Fitting a minibinder to an acyl carrier protein

How do you grip a surface that mixes oily side chains with charged and polar ones? Nonpolar groups favor burial, while polar groups give up water only at a cost. That is the problem posed by this largely helical site on an acyl carrier protein from Burkholderiales.

The target sequence: MTNTIDITETIQATCRELLKLPDLAPGEDFFDRGVSSLTVVELQLRIEEQLSLQVATSKLMAAPSIDGWANAYRDAASAA

The starting 70-residue minibinder: PKKREEEFEKLAPVFEKFAEELAADPAEYTEDEFREMFEEKIRENGISVEENASVVSAFFVAVLRDYANR

Predicted starting complex, target first:
């Protein structure tokens, strides 16, 4: 058990699990792997529940990868 | 947190049906027209746009993304 929630680790683990893509690379575009936009919204909601953070869906859709979302949620955590 | 998951479950079928209709529609629409069309589809299914606003907004962005990339 960690002492803090690791934003990047949470996003990576949730993405790989929910998308059923255990080999998803951190810079890999979700839509290039055949993920639907419906699933991407589901992913957002699940991650936000885990992190207690919120990011605009438009920002997430602009960079739809583990790394892109990690940057967006880290920015949200810093602004909070 | 459970509220947004419930909103997602209600709205997902509406989104899927709307996306199917758009895929078959050769017309070109503005962003405002898409919003009104999507919101009307939601209301036709007995769902309040206002009570589900956060997830409606997320799905609307998803609709725009899908249409831009058809």
């Amino acid at each position: 058990m960690t002492n803090t929630i690791d934003i990047t680790e949470t996003i990576q683990a949730t993405c790989r699990e929910l998308l059923k893509l255990p080999d998803l690379a951190p810079g890999e575009d979700f839509f290039d792997r055949g993920v639907s936009s419906l699933t991407v919204v589901e992913l957002q909601l699940r991650i936000e529940e885990q992190l207690s953070l919120q990011v605009a869906t438009s920002k997430l859709m602009a960079a739809p990868s583990i790394d892109g979302w990690a940057n967006a949620y880290r920015d949200a955590a810093s602004a909070a | 947190p459970k509220k947004r998951e419930e909103e997602f479950e209600k709205l997902a079928p509406v989104f899927e049906k709307f996306a199917e209709e758009l895929a078959a529609d050769p017309a070109e629409y503005t962003e405002d027209e898409f919003r009104e069309m999507f919101e009307e589809k939601i209301r036709e299914n007995g769902i309040s746009v206002e009570e589900n606003a956060s997830v409606v907004s997320a799905f609307f962005v998803a609709v725009l993304r899908d249409y831009a990339n058809r």

The binder meets the target mainly through its first and third helices. Each variant makes one swap in the best design so far, and only improvements carry forward. All structures and binding outcomes here are computed, and none is measured.

Problem: Phe8, in the binder's first helix, rests against target Leu38, Val41, Glu42 and Leu45. Does binding get worse or better with F8H?

Solution: Much worse, the prediction says. The variant cannot be placed reliably on the target, so its contacts are unknown. A smaller, more polar ring probably suits this mostly oily patch poorly.

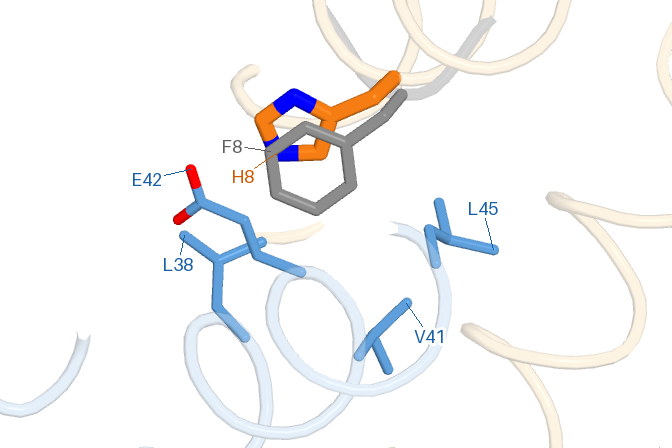
F8H laid onto the earlier design's pose, with the old side chain gray, the new one orange, and target Leu38, Val41, Glu42 and Leu45 blue. Only one of the repeated predictions is pictured each time, with dashes for its possible hydrogen bonds; the discussion ignores those that don't recur across predictions.

Problem: R65H replaces an arginine in the binder's third helix that touches target Phe31. Is it beneficial, detrimental or neutral?

Solution: Beneficial, as modelled. His65 keeps Phe31 and adds target Met61. A compact, flat ring may fit these nonpolar neighbors better than a long, charged chain does. This becomes the best design so far.

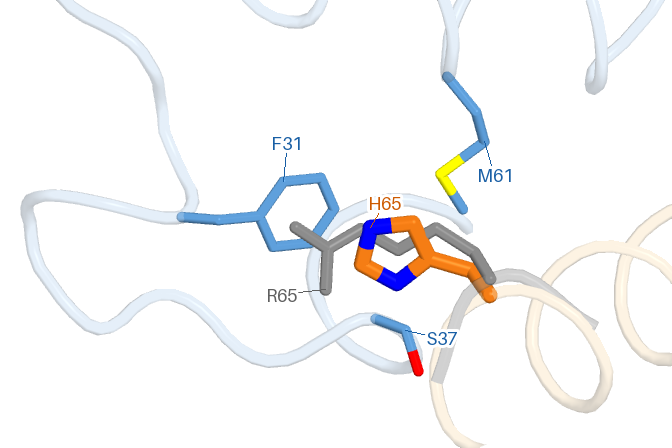
R65H with target Phe31, Ser37 and Met61.

Problem: Suppose the budget covers only variants that improve binding. Does V61N, which changes a third-helix valine lying against target Thr57 and Ser58, qualify?

Solution: It doesn't; predicted binding goes down. Asn61 touches the same residues, but its amide probably loses contact with water without earning a hydrogen bond in return.

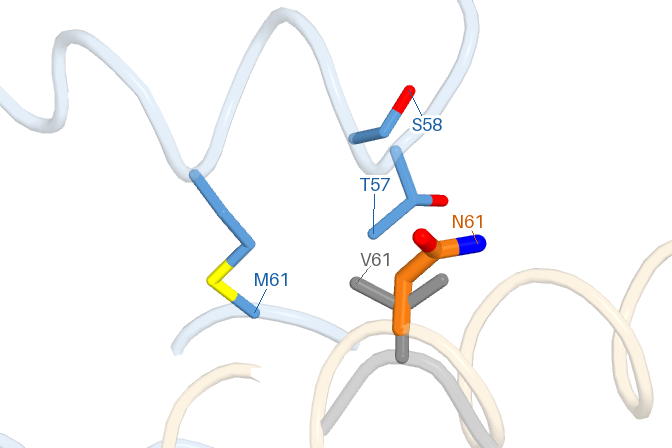
V61N with target Thr57, Ser58 and Met61.

Problem: Arg4, in the binder's first helix, forms a salt bridge with target Glu48. Is R4M an upgrade or a downgrade?

Solution: A predicted downgrade. Met4 leans on target Leu45 instead, and that nonpolar contact apparently cannot repay the loss of the charge pair.

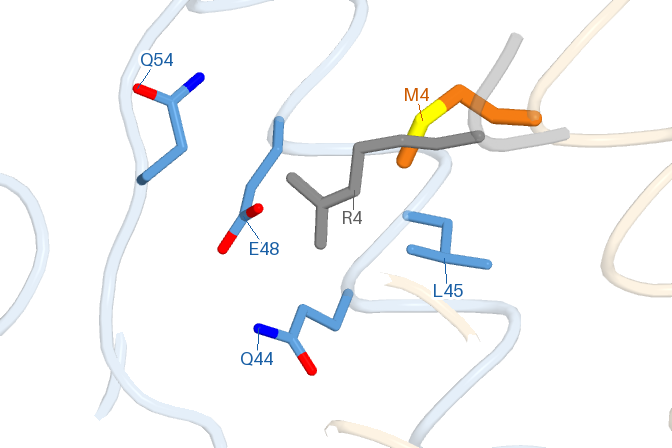
R4M with target Gln44, Leu45, Glu48 and Gln54.

Problem: Lys2, in the binder's opening loop, just grazes target Glu49. How would K2R change the interaction?

Solution: It likely wouldn't change it, according to the model. Arg2 finds no lasting partner on the target, perhaps because a long, charged chain near the terminus stays mobile in water. Lysine stays.

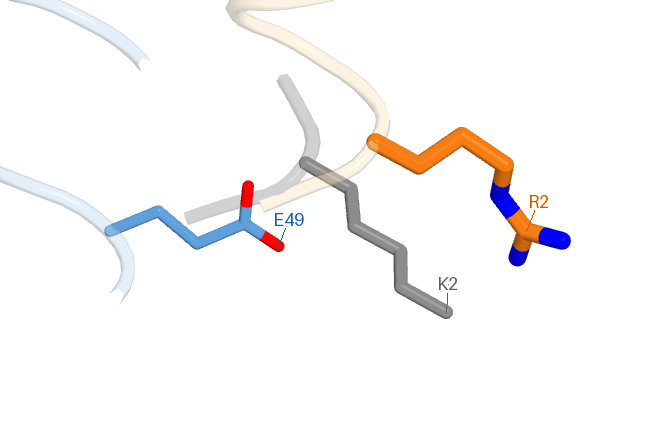
K2R with target Glu49.

Problem: Asp66, in the binder's third helix, makes a hydrogen bond to target Ser37. Is binding better or worse with D66N?

Solution: Worse, by prediction. Asn66 only brushes Ser37, which now bonds to binder His65 instead. The charged carboxylate is probably a better hydrogen-bond acceptor here than a neutral amide of similar shape.

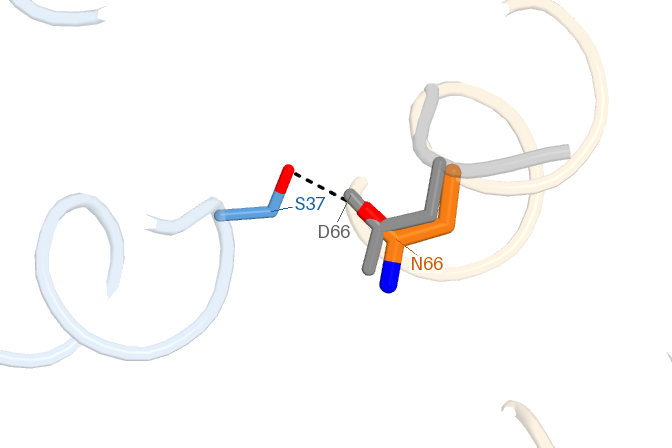
D66N with target Ser37.

Problem: Binder His65 sits against target Phe31 and Met61. Which label fits H65I: beneficial, detrimental or neutral?

Solution: Strongly detrimental, as computed. Ile65 has the same partners, so the contacts alone don't explain the drop. A branched side chain may meet them less snugly than a flat ring.

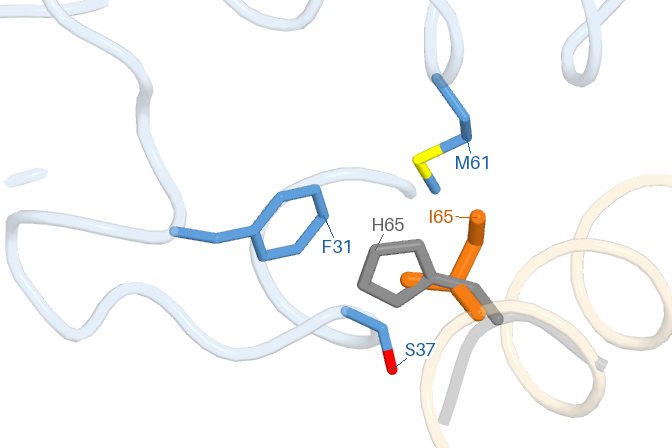
H65I with target Phe31, Ser37 and Met61.

Problem: Phe15, in the binder's first helix, touches target Leu38. If only improved binding earns a place, does F15S qualify?

Solution: It doesn't; expected binding falls sharply. Ser15 hardly reaches Leu38, and binder Phe8 loses its hold on that leucine too. A new hydrogen bond from binder His65 to target Ser37 does not compensate. The large ring probably both covers Leu38 and supports the packing nearby.

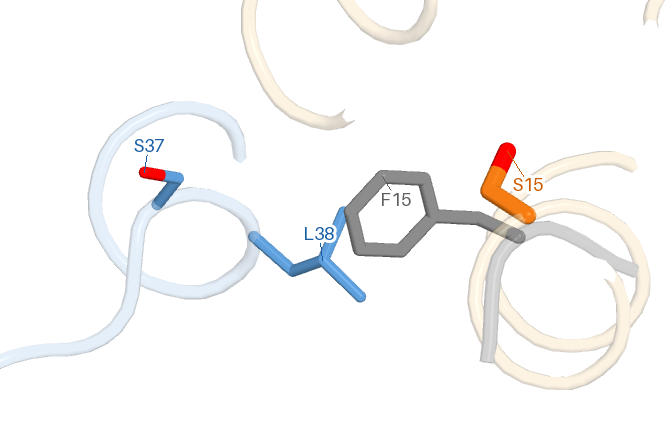
F15S with target Ser37 and Leu38.

Problem: Phe59 meets target Leu38 from the binder's third helix. Is F59Y, which adds a hydroxyl, an upgrade or a downgrade?

Solution: A large downgrade in the model, which finds no dependable bound arrangement. The hydroxyl may crowd a tight, oily space where it has no polar partner.

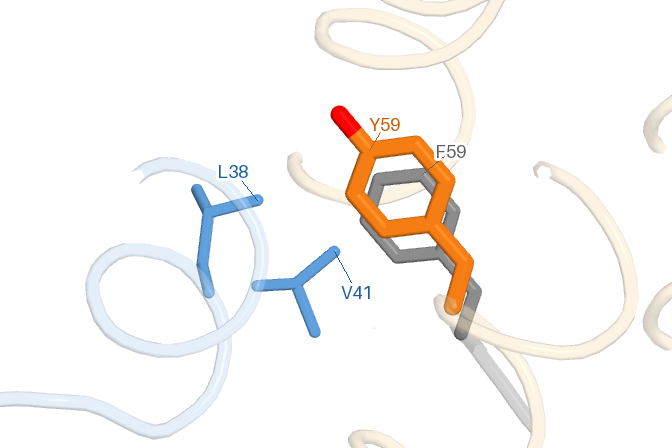
F59Y with target Leu38 and Val41.

Problem: D66L puts leucine in place of the binder aspartate that hydrogen-bonds to target Ser37. How would that change the interaction?

Solution: It is predicted to weaken it greatly. Leu66 makes only glancing contact with Ser37, and binder His65 again picks up the bond. Leucine's side chain cannot hydrogen-bond at all, which may be why it costs more than asparagine.

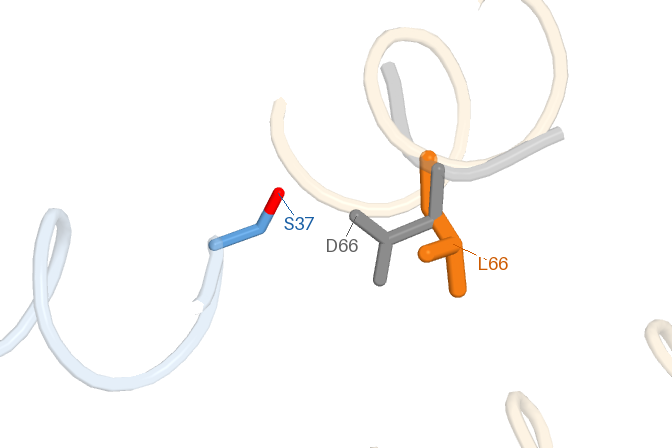
D66L with target Ser37.

Problem: Binder Phe8 spans target Leu38, Val41, Glu42 and Leu45. Does binding get worse or better with F8V?

Solution: Far worse, as modelled. Val8 keeps Glu42 and Leu45 but loses Leu38 and Val41. Together with the histidine variant, this suggests that the position needs both reach and nonpolar character.

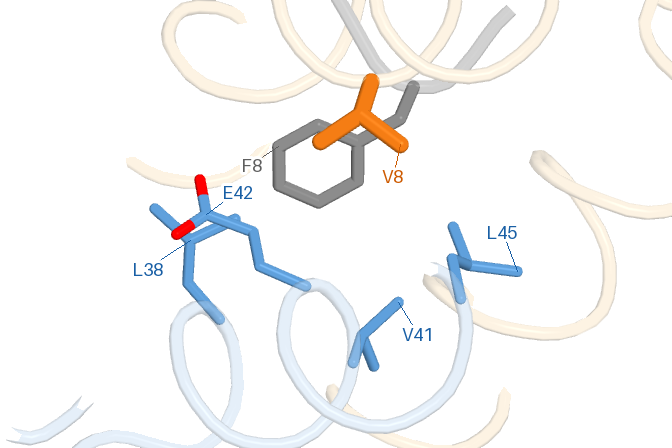
F8V with target Leu38, Val41, Glu42 and Leu45.

Problem: Binder Phe59 lies against target Leu38. Would you call F59L beneficial, detrimental or neutral?

Solution: Beneficial, the prediction says. Leu59 contacts target Val41 instead. A smaller, fully nonpolar side chain seems to settle more easily here, consistent with the trouble tyrosine has. The swap joins R65H in the best design so far.

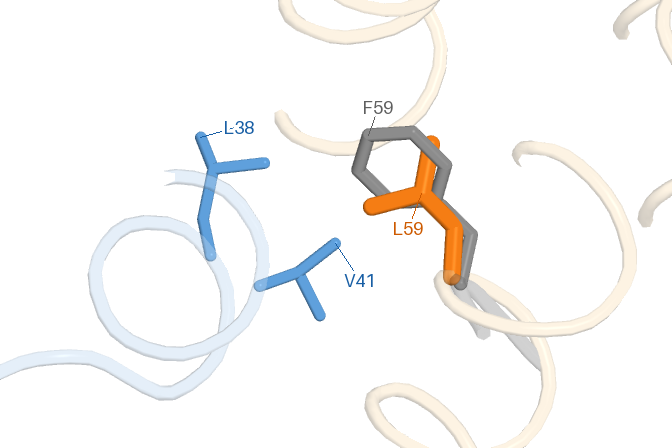
F59L with target Leu38 and Val41.

Problem: H65Y changes the binder ring that touches target Phe31 and Met61. On a budget reserved for better binding, does it qualify?

Solution: It doesn't; computed binding is about flat. Tyr65 keeps both contacts, and binder Glu5 no longer sits near the similarly charged target Glu49. Either flat ring seems to serve where isoleucine does not. Histidine stays.

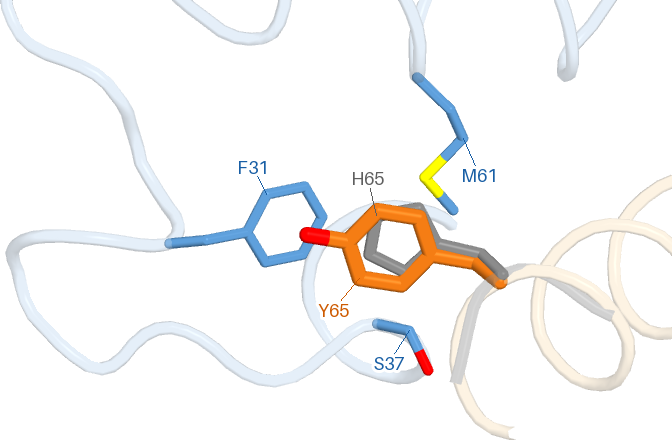
H65Y with target Phe31, Ser37 and Met61.

Problem: Val55, in the binder's third helix, contacts target Leu45. Is V55R an upgrade or a downgrade?

Solution: A steep predicted downgrade. Arg55 still touches Leu45, but the salt bridge from binder Arg4 to target Glu48 disappears. A bulky positive group may sit badly on the leucine and push Arg4 aside.

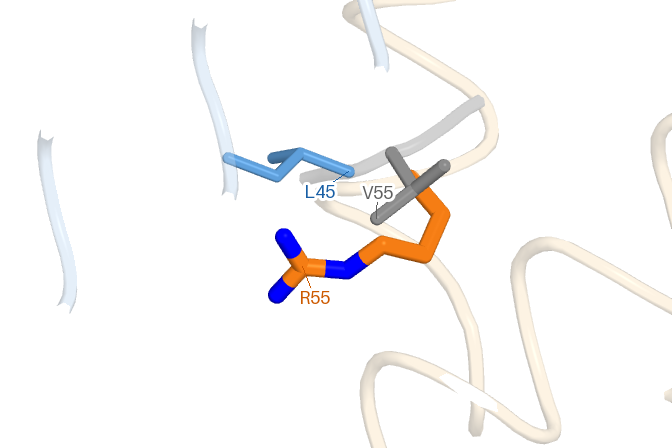
V55R with target Leu45.

Problem: Ala12, in the binder's first helix, rests on target Leu38. What would A12L do to the interaction?

Solution: It would weaken it, according to the model. Leu12 touches the same residue and gains no new partner. Alanine probably fills the available space already, so extra bulk gets in the way.

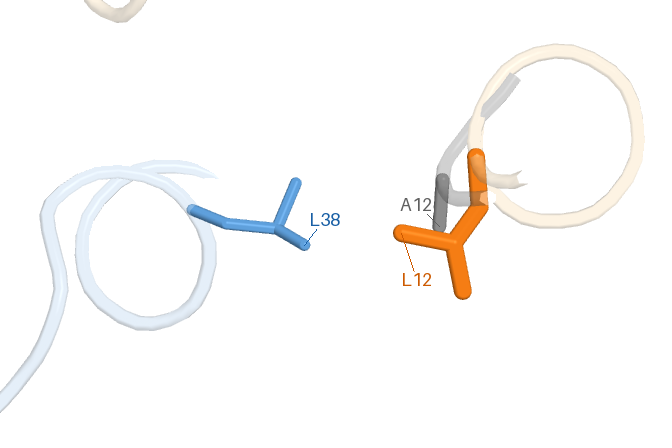
A12L with target Leu38.

Problem: Ala58, in the binder's third helix, touches target Thr57. Does A58I make binding worse or better?

Solution: Most likely neither, by prediction. Ile58 keeps Thr57 and reaches target Val41, while binder Ala62 loses contact with target Ser37. The gain and loss may cancel, and alanine stays.

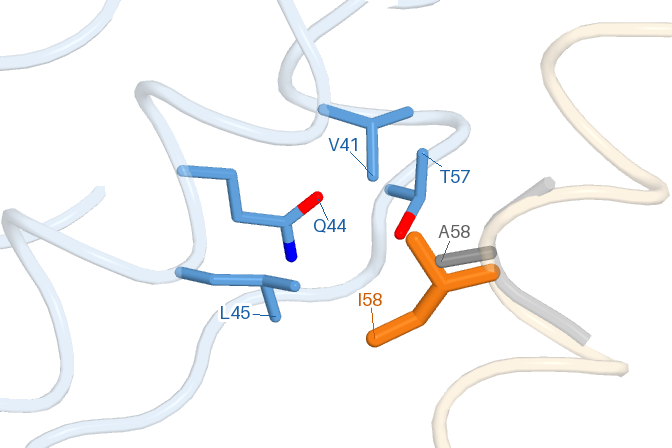
A58I with target Val41, Gln44, Leu45 and Thr57.

Problem: In the best design so far, loop residue Lys2 has no persistent contact with the target. Is K2S beneficial, detrimental or neutral?

Solution: Beneficial, as computed, and the swap is kept. Ser2 settles against target Glu49, and binder Glu5 is no longer close to that negative charge. The short side chain may let the loop sit closer. Reduced repulsion could help too, though H65Y separates the same charges without a net gain.

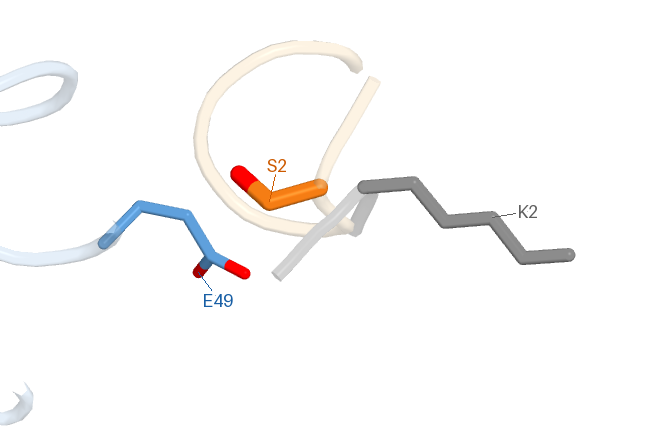
K2S with target Glu49.

Problem: Phe34, in the binder's second helix, makes no regular contact with the target. If only gains in binding count, does F34L qualify?

Solution: It qualifies; predicted binding goes up, and the swap carries forward. Leu34 has no stable target partner either, so contacts don't explain the gain. It may alter how the binder's own helices fit together.

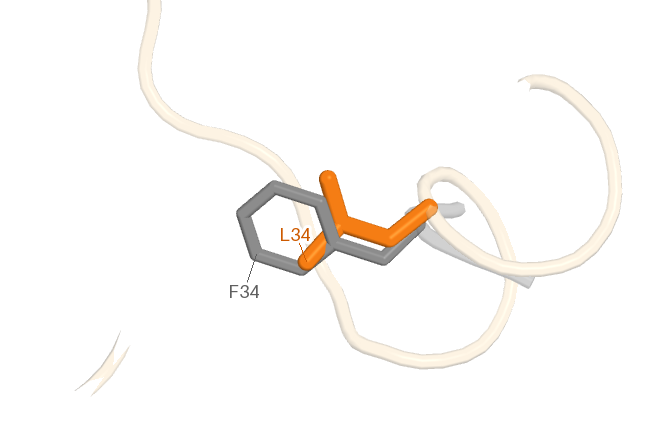
F34L, with no target residue near enough to draw.

Problem: Glu5, in the binder's first helix, now forms a salt bridge with target Arg46. Is E5L an upgrade or a downgrade?

Solution: Neither; the model sees a sideways move. Leu5 lies against target Leu45 and Arg46, apparently trading the charge pair for packing of similar value. Glutamate stays.

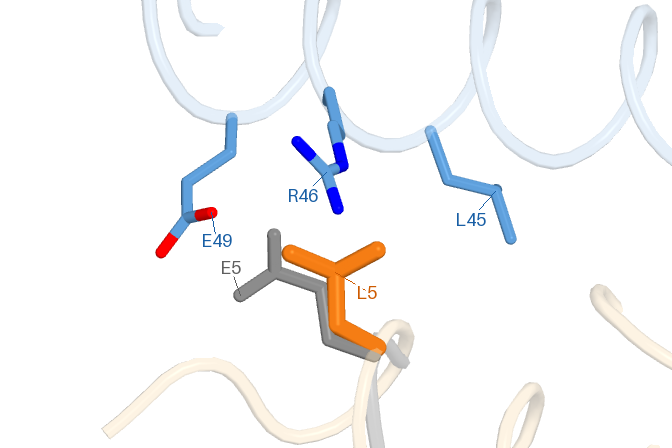
E5L with target Leu45, Arg46 and Glu49.

The best design overall combines K2S, F34L, F59L and R65H. It is predicted to bind far better than the start, and its interface is modelled with confidence.

Its sequence: PSKREEEFEKLAPVFEKFAEELAADPAEYTEDELREMFEEKIRENGISVEENASVVSALFVAVLHDYANR

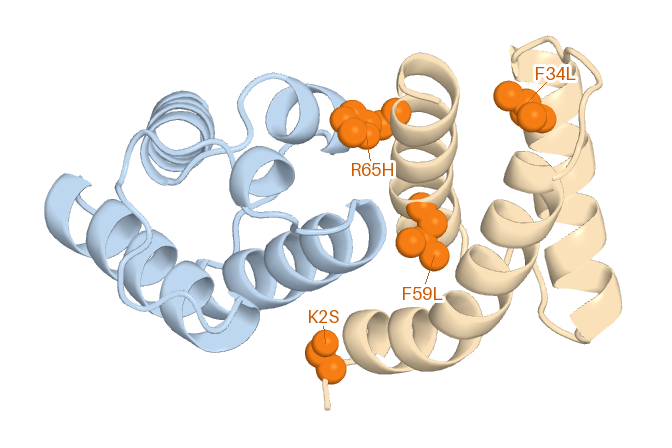
The whole final complex, with the target pale blue, the binder pale orange, and side chains that differ from the start as orange spheres.

The predictions favor a binder that covers target Leu38, Val41 and Leu45 with nonpolar side chains of well-matched size. On the binder, that means phenylalanine at 8 and 15, a small alanine at 12, valine at 55 and leucine at 59. Nearby, they favor valine at 61 against target Thr57 and Ser58, and a flat ring, histidine or tyrosine, at 65 against target Phe31 and Met61.

Among polar contacts, they favor keeping binder Arg4 paired with target Glu48 and binder Asp66 bonded to target Ser37. Serine at binder position 2 helps, as does leucine at 34, away from the interface, while positions 5 and 58 tolerate the nonpolar swaps tried. What the predictions advise against is shrinking the first helix's interface rings, crowding position 12, putting isoleucine at 65, removing the charge at 4 or 66, and bringing polar or charged groups onto the target's oily patch.